# Fitting a minibinder to a Bacteroidota effector-binding protein

How can a small helical protein cover exposed hydrophobic side chains while satisfying the polar groups around them? That is the problem at this site on a transcription activator effector binding protein from Bacteroidota, where helices bearing aromatic and aliphatic residues lie beside charged loops.

Target sequence, possibly a single domain: MIQQKGFKIIGISVETSNQGGEASSAIGALWGQFISENLLSKIPNQLDSDILCIYTNYESDYTGKYTCFLGVKVSSLEKIPEGLVGQEFEGGKFQPFLAQGEFPQAIVDTWQSIWDQDKSLNRSYTYDYEVYDDKSRQGEESEAAIFIAIN

Starting binder, 83 residues: RKKRYEKFIKAIRKAPDEQIERYFRENKGKLPLIVFALKIAFMFGGKEALAEALRRLDENPSALSEEQHQEIMRALREIFGLN

Structure prediction before any mutation:
Amino acid sequence: MIQQKGFKIIGISVETSNQGGEASSAIGALWGQFISENLLSKIPNQLDSDILCIYTNYESDYTGKYTCFLGVKVSSLEKIPEGLVGQEFEGGKFQPFLAQGEFPQAIVDTWQSIWDQDKSLNRSYTYDYEVYDDKSRQGEESEAAIFIAIN
Amino acid sequence: RKKRYEKFIKAIRKAPDEQIERYFRENKGKLPLIVFALKIAFMFGGKEALAEALRRLDENPSALSEEQHQEIMRALREIFGLN
Repeated sequence: MIQQKGFKIIGISVETSNQGGEASSAIGALWGQFISENLLSKIPNQLDSDILCIYTNYESDYTGKYTCFLGVKVSSLEKIPEGLVGQEFEGGKFQPFLAQGEFPQAIVDTWQSIWDQDKSLNRSYTYDYEVYDDKSRQGEESEAAIFIAIN
Repeated sequence: RKKRYEKFIKAIRKAPDEQIERYFRENKGKLPLIVFALKIAFMFGGKEALAEALRRLDENPSALSEEQHQEIMRALREIFGLN
């Protein structure tokens, strides 16, 4: 497990669930919007170029509704561009996982493993997140870290 | 005025998913960030998400730099064999 500091993020979001392919469609649309609006050029005060996909506002556990937030870390929420949202996330304890291989299947398989061990992980369901950096863009050798909030 | 992605949007809707999937699966080099984001949009949201992203770029081409547009165009030309 690992202790993470809190952070601020600006991006876009959608409410969805893991039922009937709803999440896949919603997440695809968020990434499409991220490109078509060139959000990286609009978000001020970026701390790095890592793209975070954050799962938060869980109605219950992974079987219920939640919010998917796609954005980048920022040093300030004082200027939020039109059409974007800003949010601050509290620090906490996380269990790191590493998705390795061809995307998106490596991401999908890693989440399945997390759900298979949901209760044993002692998940807090505050928020969980995926980090996409240069290693995530290496084809069959791609990597992305997934951080699961725990008690 | 210029609809630089229009013929590719039509090609996307006609092509089998595998033609697009093959490009992203077989690309061994580092993808430019903008092309990577299109990959993820397609892999999760299918041809509809990819086509919609390109359609919106045709409606507001100044959203990306010319260099970013050329990165996308290079990927699309390779997928569909257009030179």

Every structure and binding outcome here comes from computation, and nothing has been measured. Each variant is compared with its parent, the best design so far. Substitutions are always in the binder, and target residues are marked as such.

## 1. Ile34Met + Ala41Met

Problem: What do two methionines in helix 3 do?

Solution: They are expected to reduce affinity sharply. Met34 keeps isoleucine's contact with target Ile35. Met41 touches target Trp31, as alanine does, and adds Gly32, but binder Ala37 loses that tryptophan. Crowding is plausible, though neither substitution is isolated.

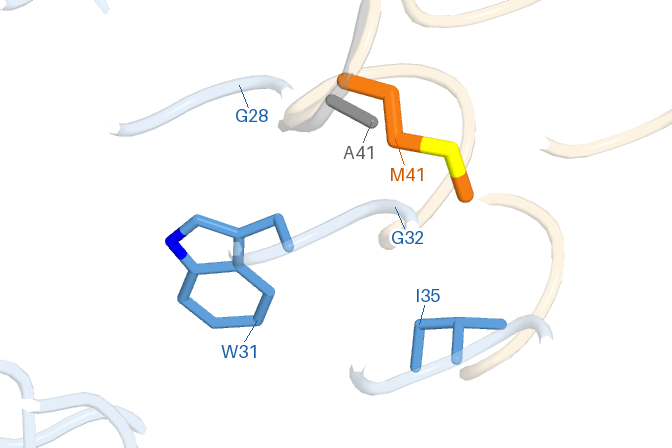
Ala41Met, with the old side chain gray, the new one orange, and target Gly28, Trp31, Gly32 and Ile35 blue. Only one of the repeated predictions is pictured each time, with dashes for its possible hydrogen bonds; the text follows the consensus of the predictions, so the two can differ.

## 2. Lys28Ser + Leu57Ile

Problem: How does a shorter loop residue fare alongside an isomer swap in helix 4?

Solution: This pair is expected to enhance affinity and becomes the parent. Position 28 trades a salt bridge with target Glu140 for hydrogen bonds to target Glu102 and the Gly139 backbone. Ile57, like leucine, rests against target Ser36. Elsewhere, Ile40 gains target Pro104 and Gln68 bonds to target Asn38, so the benefit may be distributed.

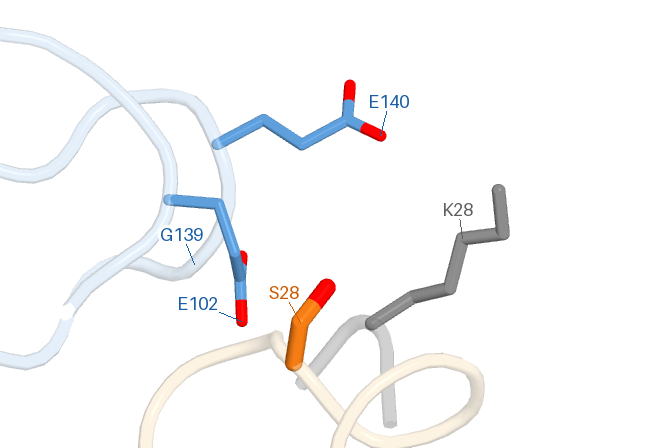
Lys28Ser near target Glu102, Gly139 and Glu140, with the old binder overlaid on the new pose.

## 3. Phe44Trp

Problem: Does a larger ring in helix 3 matter?

Solution: Predicted affinity barely moves, and Phe44 stays. Tryptophan keeps the packing against target Ser24, Ile27, Pro104 and Val108 and adds Ile107. Lost hydrogen bonds to target Ser24 and Glu102 may offset that addition.

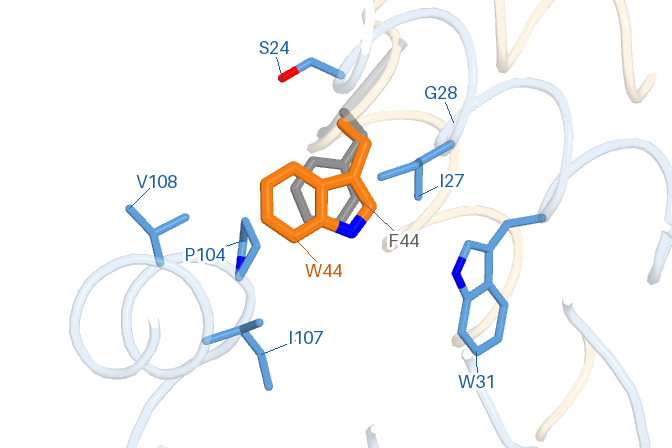
Phe44Trp among target Ser24, Ile27, Pro104, Ile107 and Val108.

## 4. Ala41Leu

Problem: What happens when position 41 alone grows?

Solution: A large drop in affinity is expected. Leucine reaches beyond target Trp31 to Gly28, Gly32 and Ile35, while binder Phe44 stops packing against target Ser24. Glycines let helices approach closely, so bulk here probably disturbs the fit despite adding contacts.

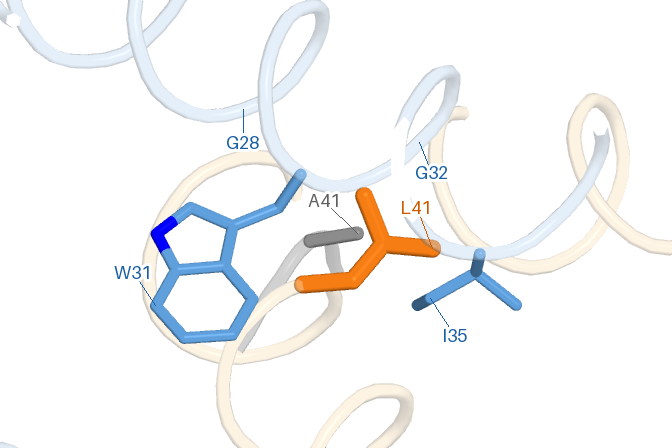
Ala41Leu facing target Gly28, Trp31, Gly32 and Ile35.

## 5. Lys30His + Lys39Arg

Problem: What follows from replacing lysines in the loop and helix 3?

Solution: The variant is expected to reduce affinity greatly. His30, like lysine, only grazes target Arg137 and Gln138. Arg39 preserves the salt bridge to target Glu102 and the hydrogen bond to target Phe103's backbone. Ser28 loses its bond to that glutamate, but the contacts hardly explain so large a loss.

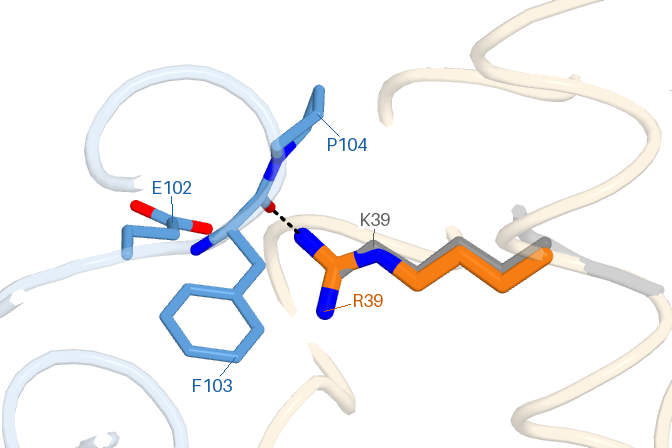
Lys39Arg beside target Glu102, Phe103 and Pro104.

## 6. Arg56Leu

Problem: How does exchanging charge for hydrocarbon in helix 4 play out?

Solution: Expected affinity falls. Arginine's salt bridge to target Glu37 disappears, and leucine merely brushes target Ser36. This polar patch seems to offer a hydrophobic residue little in return.

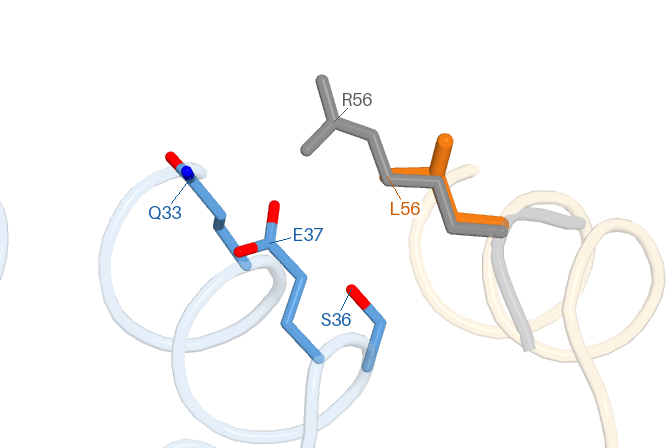
Arg56Leu near target Gln33, Ser36 and Glu37.

## 7. Leu31Gln + Ile57Lys

Problem: What if aliphatic residues in the loop and helix 4 turn polar?

Solution: Much weaker binding is predicted. Gln31 retains the backbone hydrogen bond to target Arg137. Lys57 still meets target Ser36 and adds bonds to the target backbone at Ile35 and Ser36. The contacts show no clear cause, although removing water from either polar group could be costly.

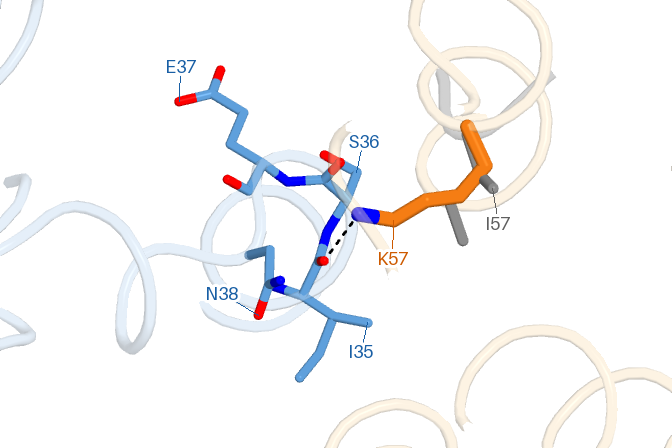
Ile57Lys alongside target Ile35, Ser36, Glu37 and Asn38.

## 8. Ala63Gly

Problem: Does this loop's methyl group count?

Solution: Removing it is expected to leave affinity about level, and Ala63 stays. Both residues bond to target Asn38 through their backbone, which needs no side chain.

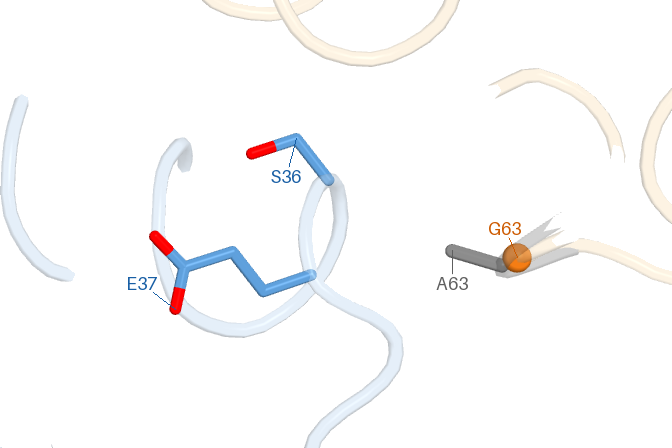
Ala63Gly near target Ser36 and Glu37.

## 9. Ile34Val

Problem: What does trimming one carbon from helix 3 do?

Solution: It is expected to enhance affinity, and Val34 is carried forward. Valine still meets target Ile35, while Ala37 and Ala41 lose packing against target Trp31 and Ser28 loses its bond to target Glu102. These contacts do not explain the gain.

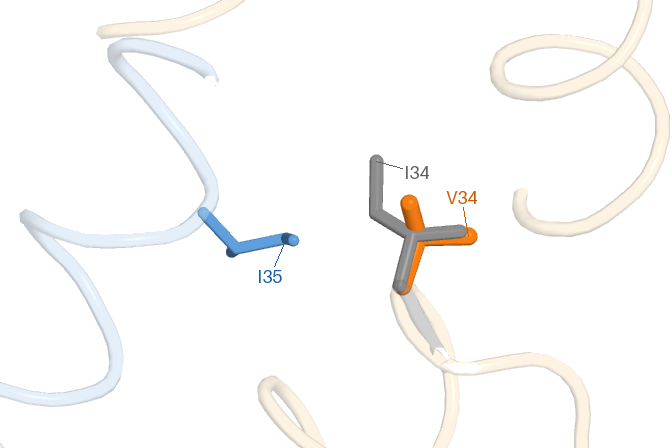
Ile34Val against target Ile35.

## 10. Ala41Thr + Met43Phe

Problem: How do a hydroxyl and a new ring in helix 3 fare?

Solution: Together they are expected to enhance affinity, giving a new parent. Where alanine only skims the target helix, Thr41 packs against target Gly32 and hydrogen-bonds to its backbone. Phe43 extends methionine's contact with target Pro104 to Gln105 and Val108. Either could supply the benefit.

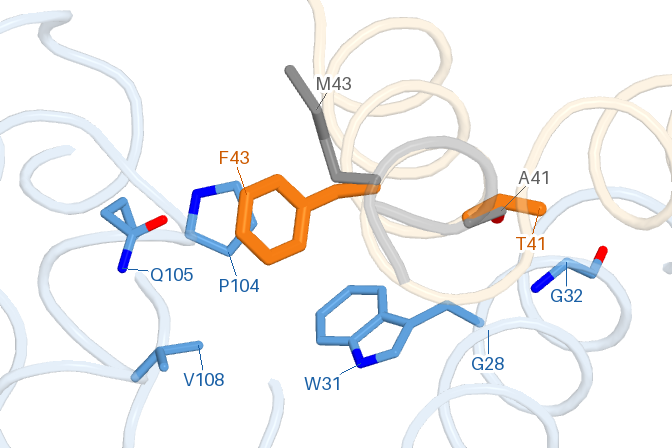
Ala41Thr + Met43Phe with target Gly28, Trp31, Gly32, Pro104, Gln105 and Val108.

## 11. Phe43Gly + Ala63Leu

Problem: What if that ring goes while a loop residue grows?

Solution: Predicted affinity is roughly unchanged, so the parent stands. Gly43 gives up nearly all the ring's packing, whereas Leu63 keeps the bond to target Asn38 and adds contact with target Glu37. That contact, or a new salt bridge from Lys30 to target Asp134, may compensate.

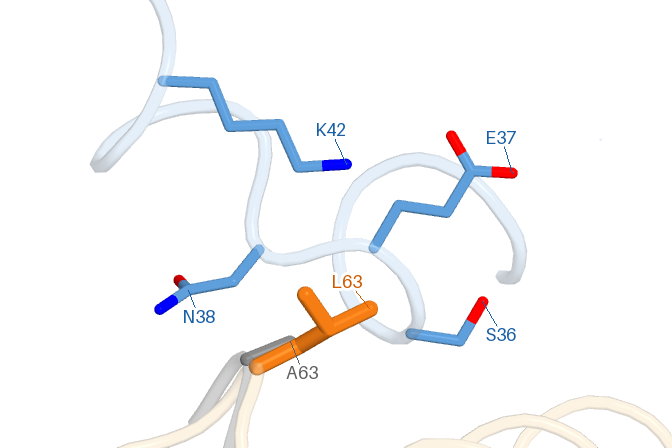
Ala63Leu near target Ser36, Glu37, Asn38 and Lys42.

## 12. Leu33Ser + Gln68Glu

Problem: What comes of serine in helix 3 plus an acid in helix 5?

Solution: The combination is expected to reduce affinity. Ser33 keeps target Arg137 but loses leucine's contact with target Ile51, and Glu68 lacks glutamine's hydrogen bond to target Asn38. Either loss could matter.

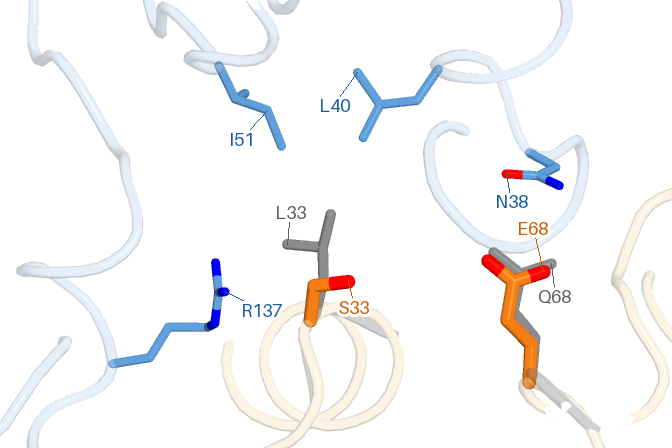
Leu33Ser + Gln68Glu with target Asn38, Leu40, Ile51 and Arg137.

## 13. Leu33Gly + Ala53Lys

Problem: What if helix 3 loses a side chain and helix 4 gains a long one?

Solution: Expected affinity drops steeply, and the binder cannot be placed reliably. In the parent, Leu33 meets target Ile51 and Arg137, while Ala53 lies against target Gly32. Lost packing and crowding by lysine are both possible causes.

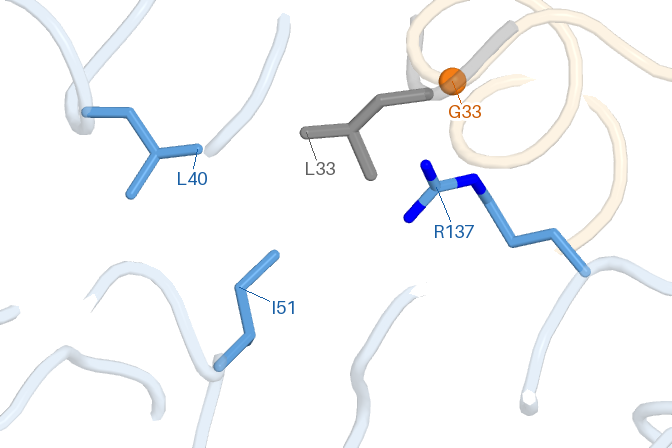
Leu33Gly near target Leu40, Ile51 and Arg137, with the variant overlaid on the parent's pose.

## 14. Lys30His + Arg56Ser

Problem: How does replacing two basic residues with shorter polar ones turn out?

Solution: Little change in affinity is predicted, and neither is kept. His30 turns a glancing contact into hydrogen bonds with target Arg137 and Gln138. Ser56 exchanges the salt bridge to target Glu37 for a hydrogen bond to target Ser36, which leucine's side chain cannot make. Histidine's tolerance here casts suspicion on Arg39 in variant 5, without isolating it.

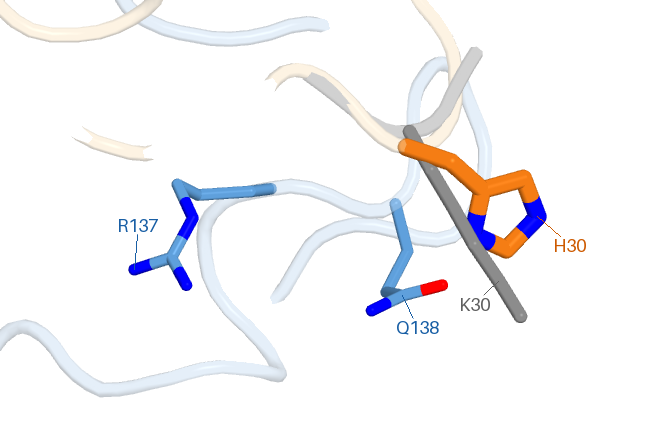
Lys30His beside target Arg137 and Gln138.

## 15. Gly29His + Thr41Ser

Problem: What do a loop histidine and a smaller alcohol at position 41 do?

Solution: Affinity is expected to hold steady, and the parent remains. His29 packs against target Gln138, which glycine scarcely reaches. Ser41 touches target Trp31 and moves the hydrogen bond from target Gly32 to Gly28, suggesting that either small alcohol fits.

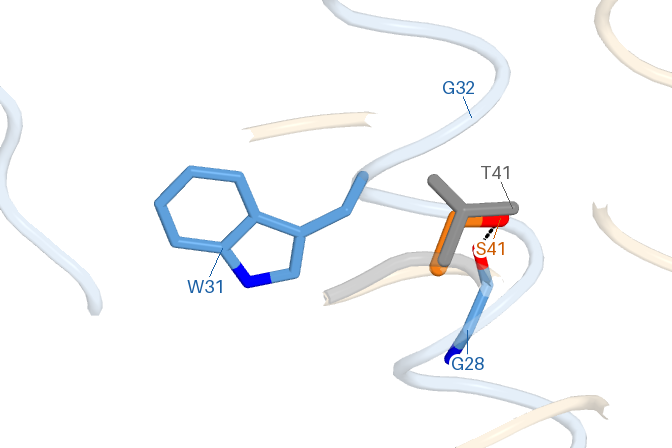
Thr41Ser facing target Gly28, Trp31 and Gly32.

## 16. Ile40Ala

Problem: Does size matter at the neighboring position in helix 3?

Solution: The variant is predicted to bind about as well as the parent, which keeps Ile40. Alanine still reaches target Trp31, and binder Phe36 regains contact with that ring, perhaps making up for the missing bulk.

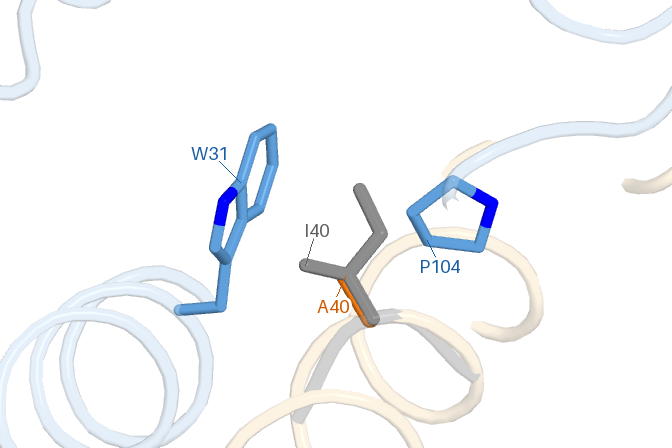
Ile40Ala near target Trp31 and Pro104.

## 17. Thr41Phe + Phe44Ser

Problem: What happens when the ring moves one turn along helix 3?

Solution: This is expected to reduce affinity severely, and no trustworthy pose emerges. The variant removes both threonine's bond to target Gly32 and the ring lying against target Ile27, Pro104 and Val108. Crowding at 41 would fit the methionine and leucine results, but Ser44 may contribute.

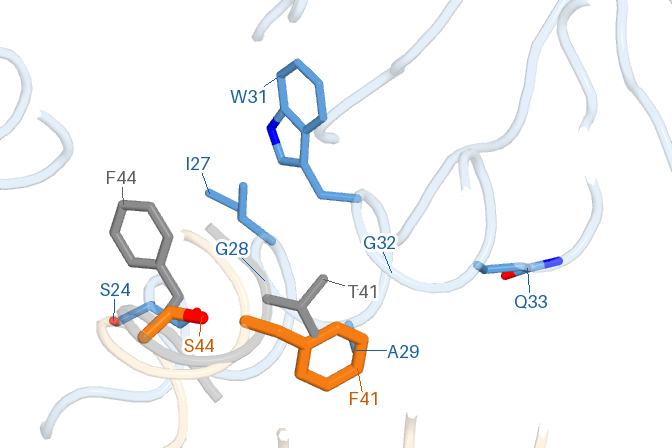
Thr41Phe + Phe44Ser with target Ser24, Ile27, Gly28, Trp31 and Gly32.

## 18. Phe43Val

Problem: How does a compact branch compare with the ring at 43?

Solution: Predicted affinity is similar, and Phe43 stays. Valine keeps target Pro104 but loses Gln105 and Val108. As the glycine variant also suggests, the ring's wider reach appears dispensable.

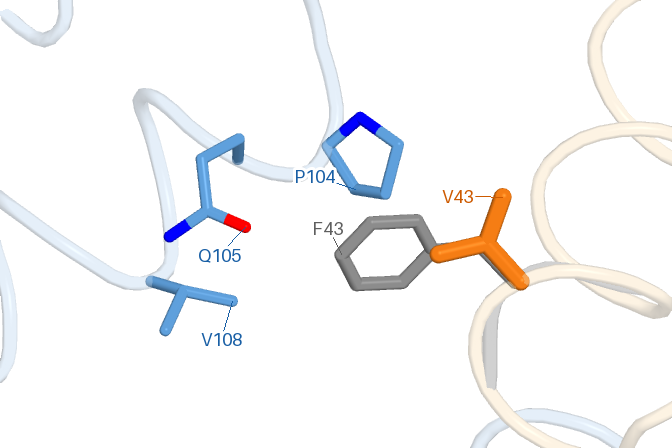
Phe43Val beside target Pro104, Gln105 and Val108.

## What the target wants

The best design carries Lys28Ser + Ile34Val + Ala41Thr + Met43Phe + Leu57Ile. Its interface is confidently modelled, and its expected affinity is far above that of the start.

Final sequence: RKKRYEKFIKAIRKAPDEQIERYFRENSGKLPLVVFALKITFFFGGKEALAEALRRIDENPSALSEEQHQEIMRALREIFGLN

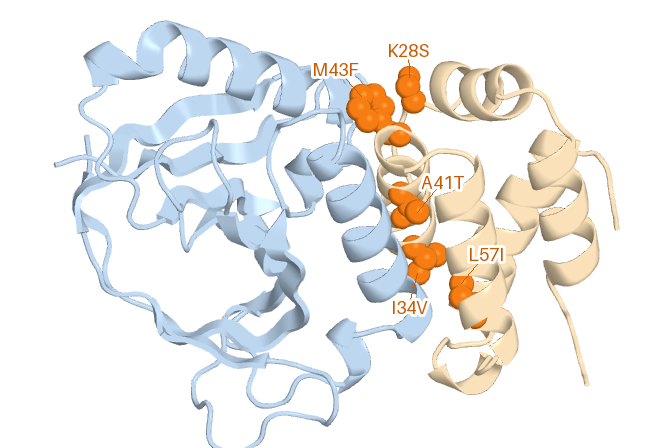
The final complex, with the target pale blue, the binder pale orange and substituted side chains as orange spheres.

The predictions favor a largely hydrophobic helix 3. Leu33 meets target Ile51, Phe36 covers target Phe103 and Tyr132, and Val34, Ala37, Leu38 and Ile40 line target Trp31 and Ile35. An aromatic residue suits 44, against target Ile27, Pro104 and Val108. Position 41, opposite the target's glycines, favors something small, such as threonine or serine, while 40 and 43 tolerate trimming.

Around this core, the favored design pairs Lys39 with target Glu102, Arg56 with target Glu37 and Gln68 with target Asn38. It sets Ile57 against target Ser36 and makes backbone hydrogen bonds from loop positions 28, 31 and 63.

The predictions argue most clearly against bulk at 41, and also against leucine at 56. Arginine at 39, glutamine at 31, lysine at 53 or 57, and very small residues at 33 or 44 deserve caution, though each appears only in a paired substitution.